# Reading a Binder Interface: Mutations Against a YbjN Domain-Containing Protein

The target is a YbjN domain-containing protein from Coprothermobacter.

Target sequence: MVTPGIINEYLRILNLQFQFNGFQWDIPFHQDNVEINLVLTLSRDFLRFEVPLMAEEKVSSELLNQLFEMNYRIAMAKFAMADDGMVRLVCDFPTVNMSFEEFQVSMQIVVSAAFDFIPQIRAIKAKPIGFEIPKNPKNQIM

Starting design, a minibinder: NLTREETINTRLRILAKAKAVLLDYKASGEMDPEDADFEIAQVEDAQDYMRALRAEVREENAQ

Predicted starting complex, target first:
Amino acid sequence: MVTPGIINEYLRILNLQFQFNGFQWDIPFHQDNVEINLVLTLSRDFLRFEVPLMAEEKVSSELLNQLFEMNYRIAMAKFAMADDGMVRLVCDFPTVNMSFEEFQVSMQIVVSAAFDFIPQIRAIKAKPIGFEIPKNPKNQIM
Amino acid sequence: NLTREETINTRLRILAKAKAVLLDYKASGEMDPEDADFEIAQVEDAQDYMRALRAEVREENAQ
Repeated sequence: MVTPGIINEYLRILNLQFQFNGFQWDIPFHQDNVEINLVLTLSRDFLRFEVPLMAEEKVSSELLNQLFEMNYRIAMAKFAMADDGMVRLVCDFPTVNMSFEEFQVSMQIVVSAAFDFIPQIRAIKAKPIGFEIPKNPKNQIM
Repeated sequence: NLTREETINTRLRILAKAKAVLLDYKASGEMDPEDADFEIAQVEDAQDYMRALRAEVREENAQ
């Protein structure tokens, strides 16, 4: 049976800084000037991995459509609207006989996906009129 | 450190366990059957993708 003590041990073996409040873990990650906060929630059958991405009020209709398309293409992870007004990446991983190896791989899946999707999401928000003129053989001057 | 194939096999074990839990939820009525079927199909799609990737890795390793 997976317990909070086992999760704490696994996080310490991975040498990760975290805060645990009695029911959720907060684990910050930094990569290439991108910051994420991974939230773990333990239940009977699943360990839930969540990454908050952006506030709901910052989500345009176009971005929302792109998130729905990504949900169709992502097999294990989903973008979801949480009760706290945040858009999140959510993955649930089974706790039954969970090994350290399975915990480590689960962590890698979610964290890698979050860092892969954040640049794509930022590109959508940064380009409200997003097209590029095709390049010609010489340097373009705009 | 795990090889690419070992990582894929670990992911397949995780997916198999997730599917087993969803099947139990459907059988017990803890989850609406249509919702359970949708989630199970998502897991099965992920398993198919992982099995295809494993075949590619095995072919590369055999060369």

All structures and binding outcomes described here are computed by models; none has been measured in a laboratory.

## 1. V21→Y

V21 sits on helix 1 of the binder. What happens when this small greasy residue becomes a large aromatic one, V21→Y?

The design is predicted to bind far worse, so the starting design stays the current lead. V21 rests against the target's D45 and F46. With tyrosine there, the model cannot place the binder reliably, so no new contacts can be read. One plausible reason is size: the ring may be too bulky for the space valine fills.

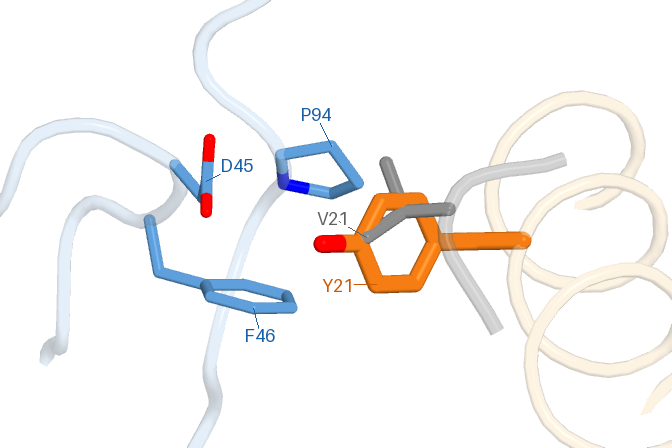
Close-up of V21→Y near the target's D45, F46 and P94, with the old side chain in gray, the new one in orange and the target's residues in blue. Only one of the repeated predictions is pictured each time, with dashes for its possible hydrogen bonds; the text follows the consensus of the predictions, so the two can differ.

## 2. R13→N + I14→H

R13 and I14 are neighbors on helix 1. How does the current lead respond to R13→N + I14→H?

This pair is predicted to bind far worse, and neither mutation is kept. In the lead, R13 forms salt bridges with the target's E101 and E102, while I14 lies against its M76, F93, P94 and E102. The variant's placement is too uncertain to show what replaces them. Asparagine has no charge to offer the two acids, and histidine is more polar than isoleucine; either could hurt, and the pair cannot say which matters more.

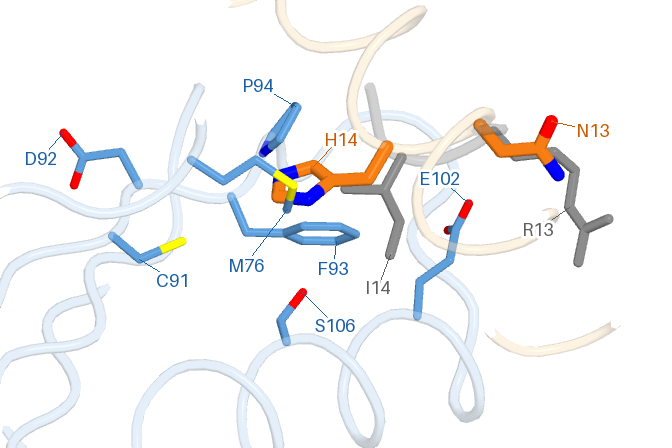
Close-up of I14→H and R13→N with the target's M76, C91, D92, F93, P94, E102 and S106.

## 3. R13→H + Q42→L

Here position 13 changes again, this time with a residue on helix 2. What do R13→H + Q42→L do together?

They are predicted to bind worse, and the lead is unchanged. H13 keeps a hydrogen bond to the target's E102, but the salt bridges R13 makes with E101 and E102 are gone. Q42 has only a light contact with the target's K78, and L42 has no lasting one. Histidine is mostly uncharged at neutral pH, so weaker charge pairing may contribute, though the second mutation clouds the verdict.

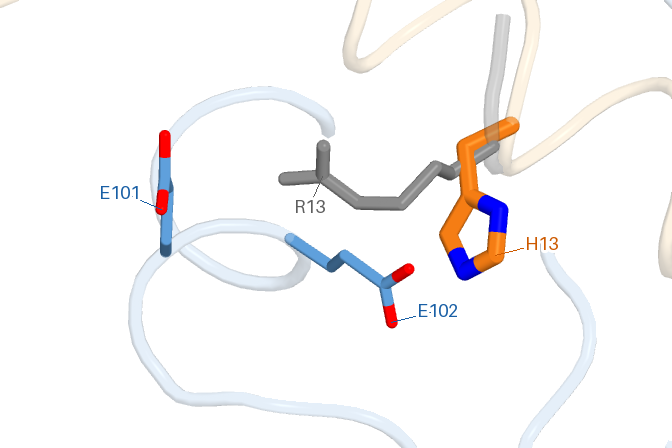
Close-up of R13→H beside the target's E101 and E102.

## 4. K17→N

K17 is on helix 1. Can a shorter, uncharged polar residue do its work, as in K17→N?

The design is predicted to bind more weakly, and K17 stays. Lysine touches the target's P94 and V96, hydrogen-bonds to the backbone of V96 and N97, and forms a salt bridge with E102. Asparagine keeps the P94 and V96 contacts and the bond to the V96 backbone, but loses the bond at N97 and the salt bridge. The missing positive charge is a likely part of the cost.

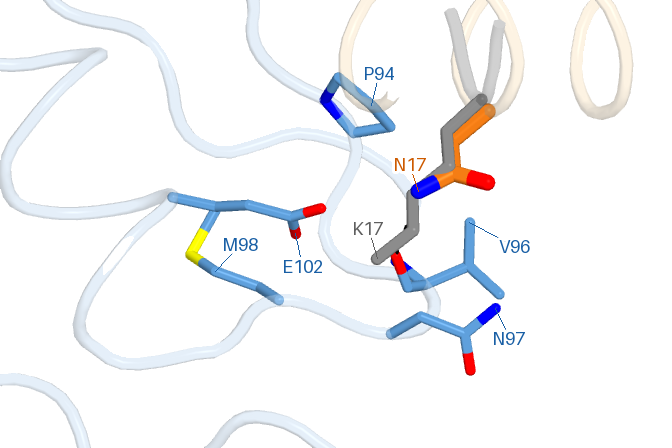
Close-up of K17→N with the target's P94, V96, N97, M98 and E102.

## 5. L15→E + E30→A

L15 is on helix 1 and E30 in the loop after it. One mutation adds a negative charge and the other removes one: what is the result of L15→E + E30→A?

Binding is predicted to be about the same, so the current lead is not replaced. E15 still rests on the target's M76, as L15 does. A30 has no steady partner, whereas E30 forms a salt bridge with the target's R44. The contacts do not explain why that loss carries no net penalty; the two mutations may offset each other, or each may matter little.

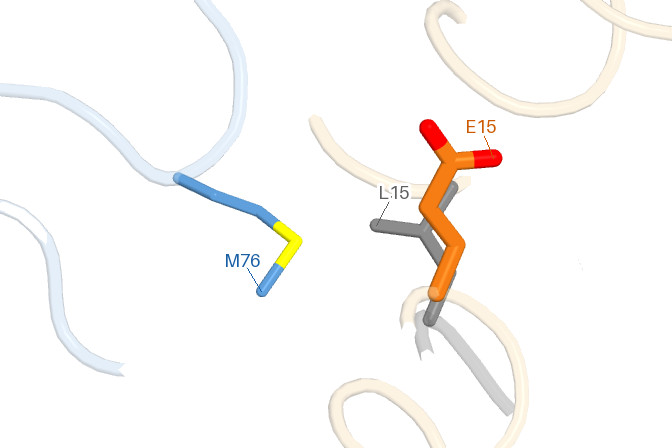
Close-up of L15→E beside the target's M76.

## 6. V21→N

Back to position 21 on helix 1. Asparagine is close to valine in size but polar. What does V21→N do?

It is predicted to bind worse, and V21 remains. The valine sits against the target's D45 and F46; the asparagine variant has no dependable placement, so its own contacts are unknown. A polar side chain is probably a poor match for the aromatic F46.

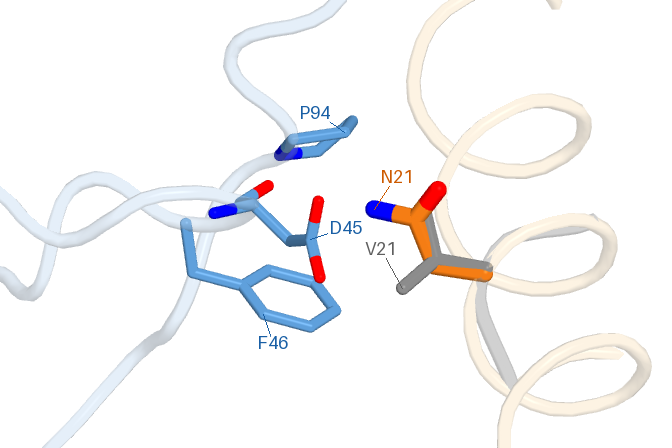
Close-up of V21→N, with the variant laid onto the earlier design's pose, near the target's D45, F46 and P94.

## 7. V21→I + Q42→R

Now position 21 receives a slightly larger greasy residue, while helix 2 gains a positive charge. How do V21→I + Q42→R fare?

The pair is predicted to bind better, and both mutations enter the current lead. I21 keeps the contacts with the target's D45 and F46 and adds P94. R42 hydrogen-bonds to the backbone of the target's A77, where Q42 had only a light contact with K78. Added greasy contact at position 21 and the new hydrogen bond are both reasonable explanations, but the design does not separate them.

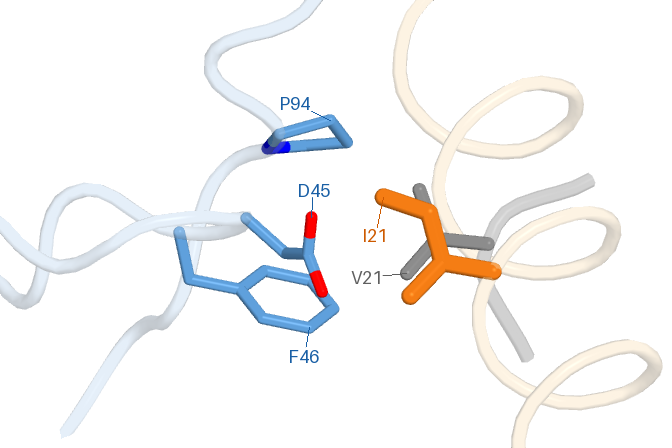
Close-up of V21→I with the target's D45, F46 and P94.

## 8. R13→K + Y25→K

Both positions are on helix 1, and both become lysine. One mutation preserves charge; the other trades an aromatic ring for charge. What follows from R13→K + Y25→K?

This design is predicted to bind far worse, and it is set aside. In the current lead, R13 has a salt bridge with the target's E102; K13 makes only slight contact there. Y25 hydrogen-bonds to the target's D45 and lies against D45 and F46. K25 gains a salt bridge with D45, but loses F46 and comes near the like-charged R44. Losing the aromatic ring beside F46 may outweigh the new charge pair, though R13→K may also contribute.

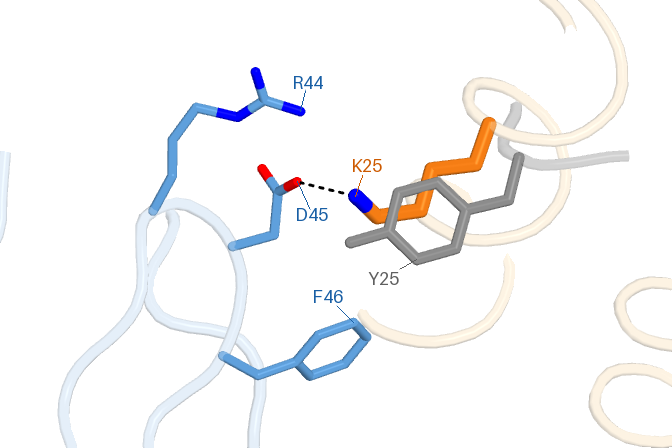
Close-up of Y25→K with the target's R44, D45 and F46.

## 9. R42→I + Y49→F

Two helix 2 positions change, each toward a greasier side chain. Where does R42→I + Y49→F leave the binder?

A predicted loss: it binds worse than the current lead, which keeps R42 and Y49. R42's hydrogen bond to the backbone of the target's A77 disappears, and I42 finds no steady partner. Position 49 is marginal either way, with a slight contact to the target's R73 before and A75 after. Isoleucine's side chain cannot hydrogen-bond, which may explain some of the loss.

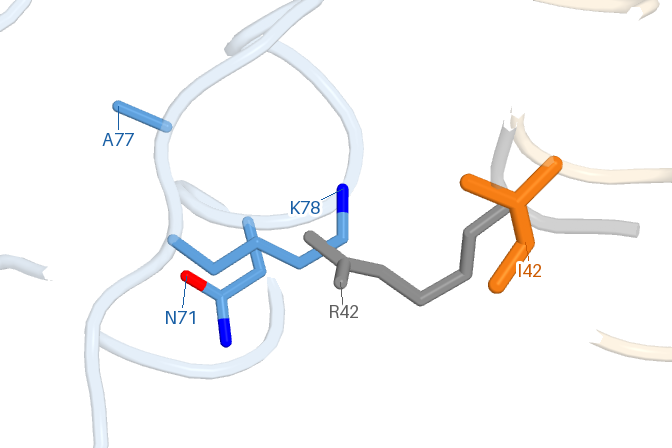
Close-up of R42→I with the target's N71, A77 and K78.

## 10. L15→K + K17→D

On helix 1, a positive charge appears at position 15 and a negative one replaces the lysine at 17. What does L15→K + K17→D do?

The design is predicted to bind far worse, and the lead stands. L15 rests on the target's M76, while K17 contacts P94 and V96, bonds to the backbone of V96 and N97, and pairs with E102. No trustworthy placement emerges for the variant. An aspartate near E102 would bring two negative charges together, a likely problem, although L15→K cannot be cleared of blame.

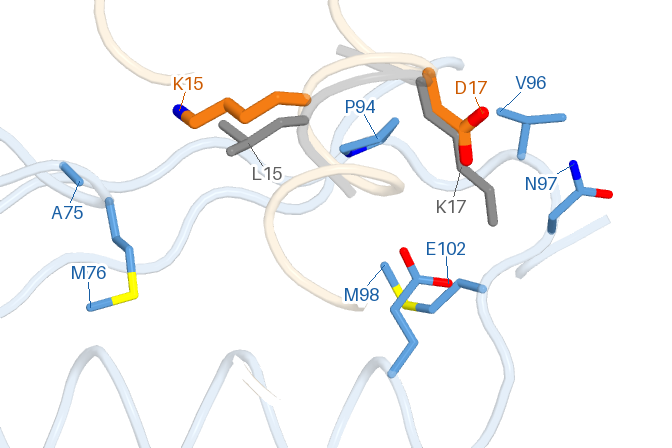
Close-up of K17→D and L15→K with the target's A75, M76, P94, V96, N97, M98 and E102.

## 11. R11→L + I14→R

This helix 1 pair removes an arginine at one position and introduces one at another. How does R11→L + I14→R compare?

It is predicted to bind far worse, and neither mutation is carried forward. R11 lies along the target's V105 and I109, and I14 against F93 and E102. The variant's contacts cannot be read with confidence. Putting a large, charged side chain where isoleucine meets the aromatic F93 is a plausible fault, but the pairing leaves the share of R11→L unknown.

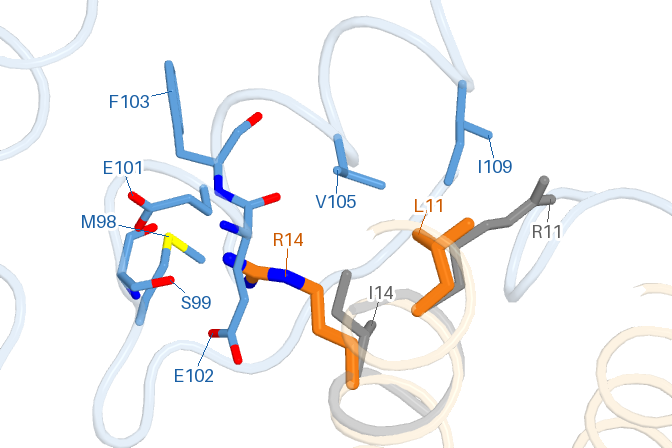
Close-up of I14→R and R11→L, with the variant laid onto the earlier design's pose, near the target's M98, S99, E101, E102, F103, V105 and I109.

## 12. E30→D

Aspartate carries the same charge as glutamate on a shorter side chain. In the loop, does E30→D make a difference?

Yes: the design is predicted to bind worse, so E30 is retained. E30's salt bridge with the target's R44 is missing, and D30 has no steady contact. Elsewhere, the salt bridge between the binder's E39, on helix 2, and the target's K78 is lost too. Aspartate's shorter reach may explain the first loss; the contacts do not show why the second follows.

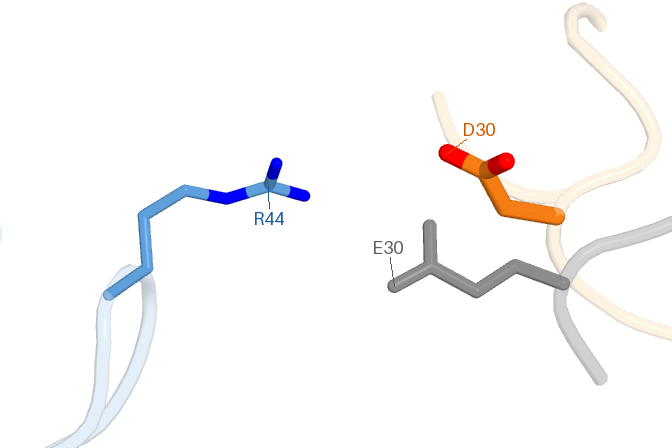
Close-up of E30→D beside the target's R44.

## 13. K17→R

Arginine keeps lysine's positive charge but is larger. Is the charge enough at helix 1's position 17, in K17→R?

It is not: this design is predicted to bind far worse, and K17 stays in the lead. Lysine's contacts with the target's P94 and V96, its bonds to the V96 and N97 backbone, and its salt bridge with E102 have no readable replacement, because the variant's placement is unreliable. Arginine's greater bulk may fit poorly here.

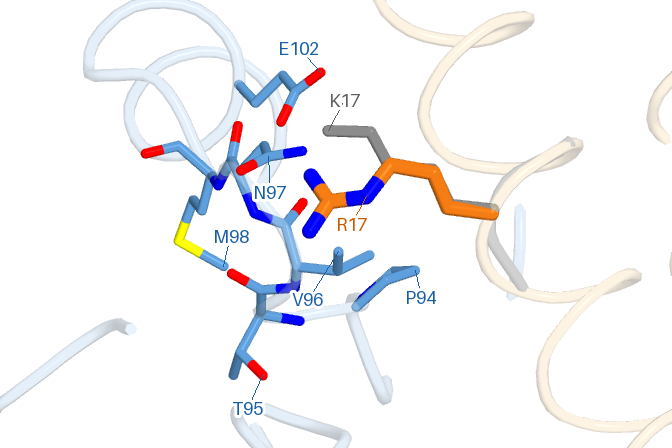
Close-up of K17→R, with the variant laid onto the earlier design's pose, near the target's P94, T95, V96, N97, M98 and E102.

## 14. R11→T + K17→E

Two positive charges leave helix 1, and one is replaced by a negative charge. What is the effect of R11→T + K17→E?

The pair is predicted to bind far worse and is not adopted. R11 touches the target's V105 and I109; K17 holds its usual contacts with P94, V96, N97 and E102. The model offers no dependable view of what T11 and E17 do. Repulsion between E17 and the target's E102 is a sensible suspect, but this design alone cannot acquit R11→T.

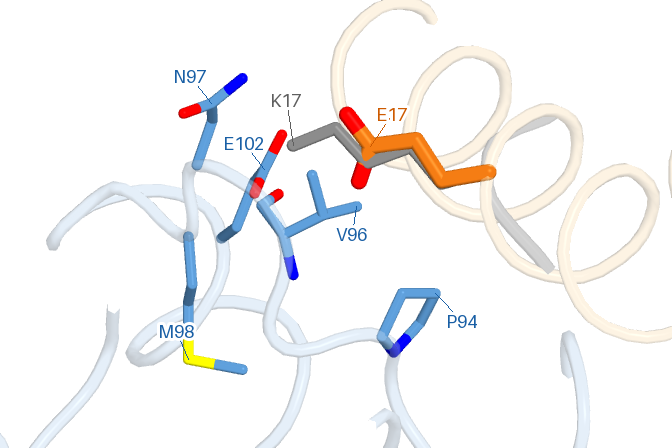
Close-up of K17→E, with the variant laid onto the earlier design's pose, near the target's P94, V96, N97, M98 and E102.

## 15. E30→K

What if the loop's negative charge is reversed, with E30→K?

The design is predicted to bind more weakly, and the lead keeps E30. The binder also settles differently on the target. K30 contacts V96, hydrogen-bonds to its backbone and forms a salt bridge with E102, all on the target, while the salt bridge between E30 and R44 is lost. A lysine would repel R44, which may help disfavor the original arrangement. New contacts, evidently, do not guarantee a better prediction.

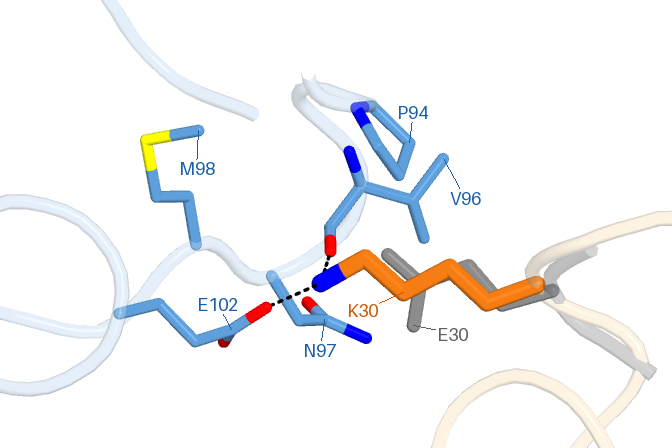
Close-up of E30→K, with the old binder laid onto the new pose, near the target's P94, V96, N97, M98 and E102.

## 16. T10→I

T10 is on helix 1. What changes when a small, partly polar residue becomes a greasy one, T10→I?

The design is predicted to bind better, and I10 joins the current lead. The contact partners are the same before and after: the target's E102 and V105. The list of contacts therefore does not explain the gain, but isoleucine's larger greasy surface probably suits V105 better.

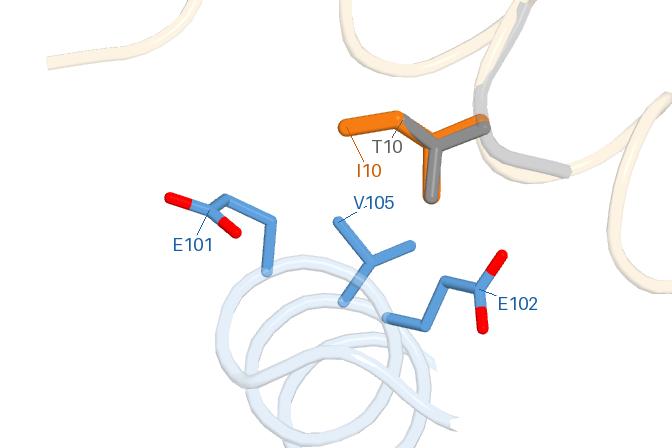
Close-up of T10→I with the target's E101, E102 and V105.

## 17. R11→T + A18→S

Two more helix 1 positions change: a long charged residue becomes short, and an alanine gains a hydroxyl group. What do R11→T + A18→S produce?

A predicted gain: the pair binds more tightly than the previous lead, and both mutations are kept. R11 had touched the target's I109; T11 instead rests on M76. A18 had sat against P94, while S18 has only light contacts with F46, D92 and P94. I10 also picks up contact with E101. Removing a positive charge from a greasy neighborhood may help, but the two mutations' effects cannot be separated.

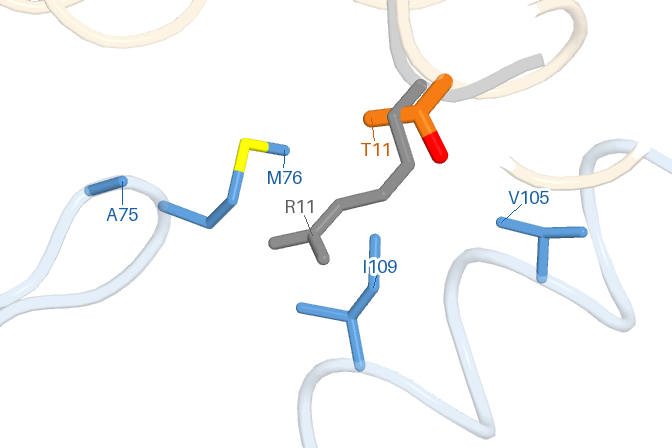
Close-up of R11→T with the target's A75, M76, V105 and I109.

## 18. A46→D

A46 is on helix 2. What does a small acidic side chain do there, in A46→D?

It is predicted to bind better, and D46 enters the lead. A46 touches only the target's A75. D46 keeps that contact, adds M76 and hydrogen-bonds to the M76 backbone. That polar bond, which alanine's side chain cannot make, is a likely source of the gain.

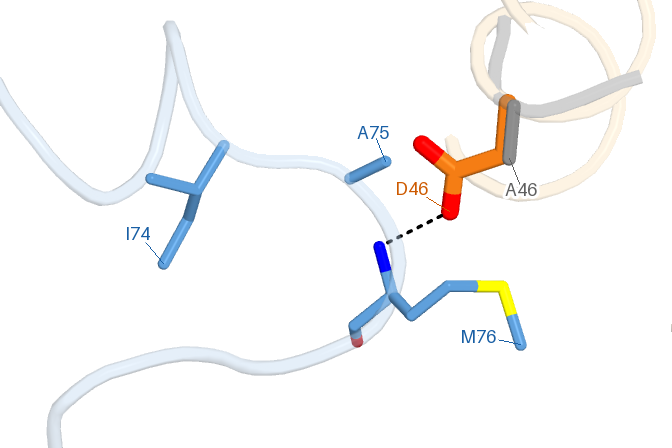
Close-up of A46→D with the target's I74, A75 and M76.

This last lead is the best design overall. It carries T10→I, R11→T, A18→S, V21→I, Q42→R and A46→D, and is predicted to bind far better than the starting design.

Final design: NLTREETINITLRILAKSKAILLDYKASGEMDPEDADFEIARVEDDQDYMRALRAEVREENAQ

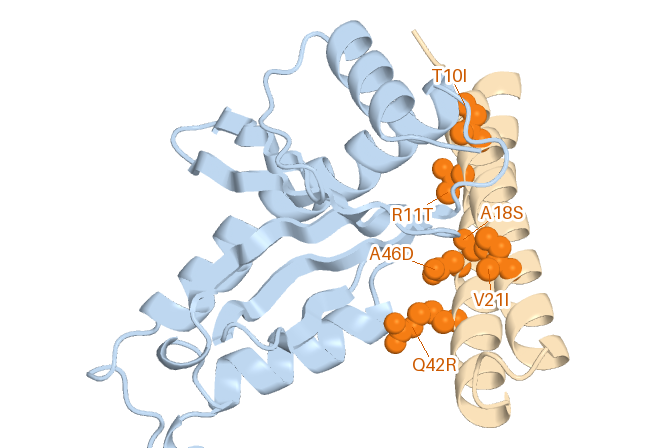
The whole final complex, with the target in pale blue, the binder in pale orange and the side chains that differ from the start as orange spheres.

## What this target wants from a binder

The predictions favor a helix 1 that combines greasy contacts with one well-placed positive charge. Position 21 wants a medium-sized greasy residue against the target's D45, F46 and P94: isoleucine appears in a winning pair, while asparagine and tyrosine both do worse alone. Position 10 favors isoleucine beside V105. Isoleucine at 14 meets F93 and P94, and its polar or charged replacements fail, though always with a partner mutation.

Position 17 gives the firmest lesson. Keep lysine, which reaches P94, V96, the backbone of V96 and N97, and E102. Asparagine and arginine both lose on their own, so neither polarity nor positive charge is sufficient. Acidic replacements also fail, in pairs, and would face the target's E102.

Tyrosine at 25 suits D45 and F46, but its only replacement was tested alongside another mutation. Position 13 seems to prefer arginine over asparagine, histidine or lysine, with the same caution; it is not among the main contacts of the final design. Threonine at 11 is acceptable alongside serine at 18.

In the loop, glutamate at 30 pairs with R44, and aspartate and lysine are each predicted to be worse. Alanine, however, came through without a net loss when paired with L15→E, so this salt bridge may not be indispensable. On helix 2, aspartate at 46 is favored for its bond to the M76 backbone, E39 pairs with K78, and arginine at 42 looks useful, though it was never tested alone.

Above all, the predictions advise against placing acids near E102, polar groups against F46 or F93, or oversized side chains where a smaller one already fits.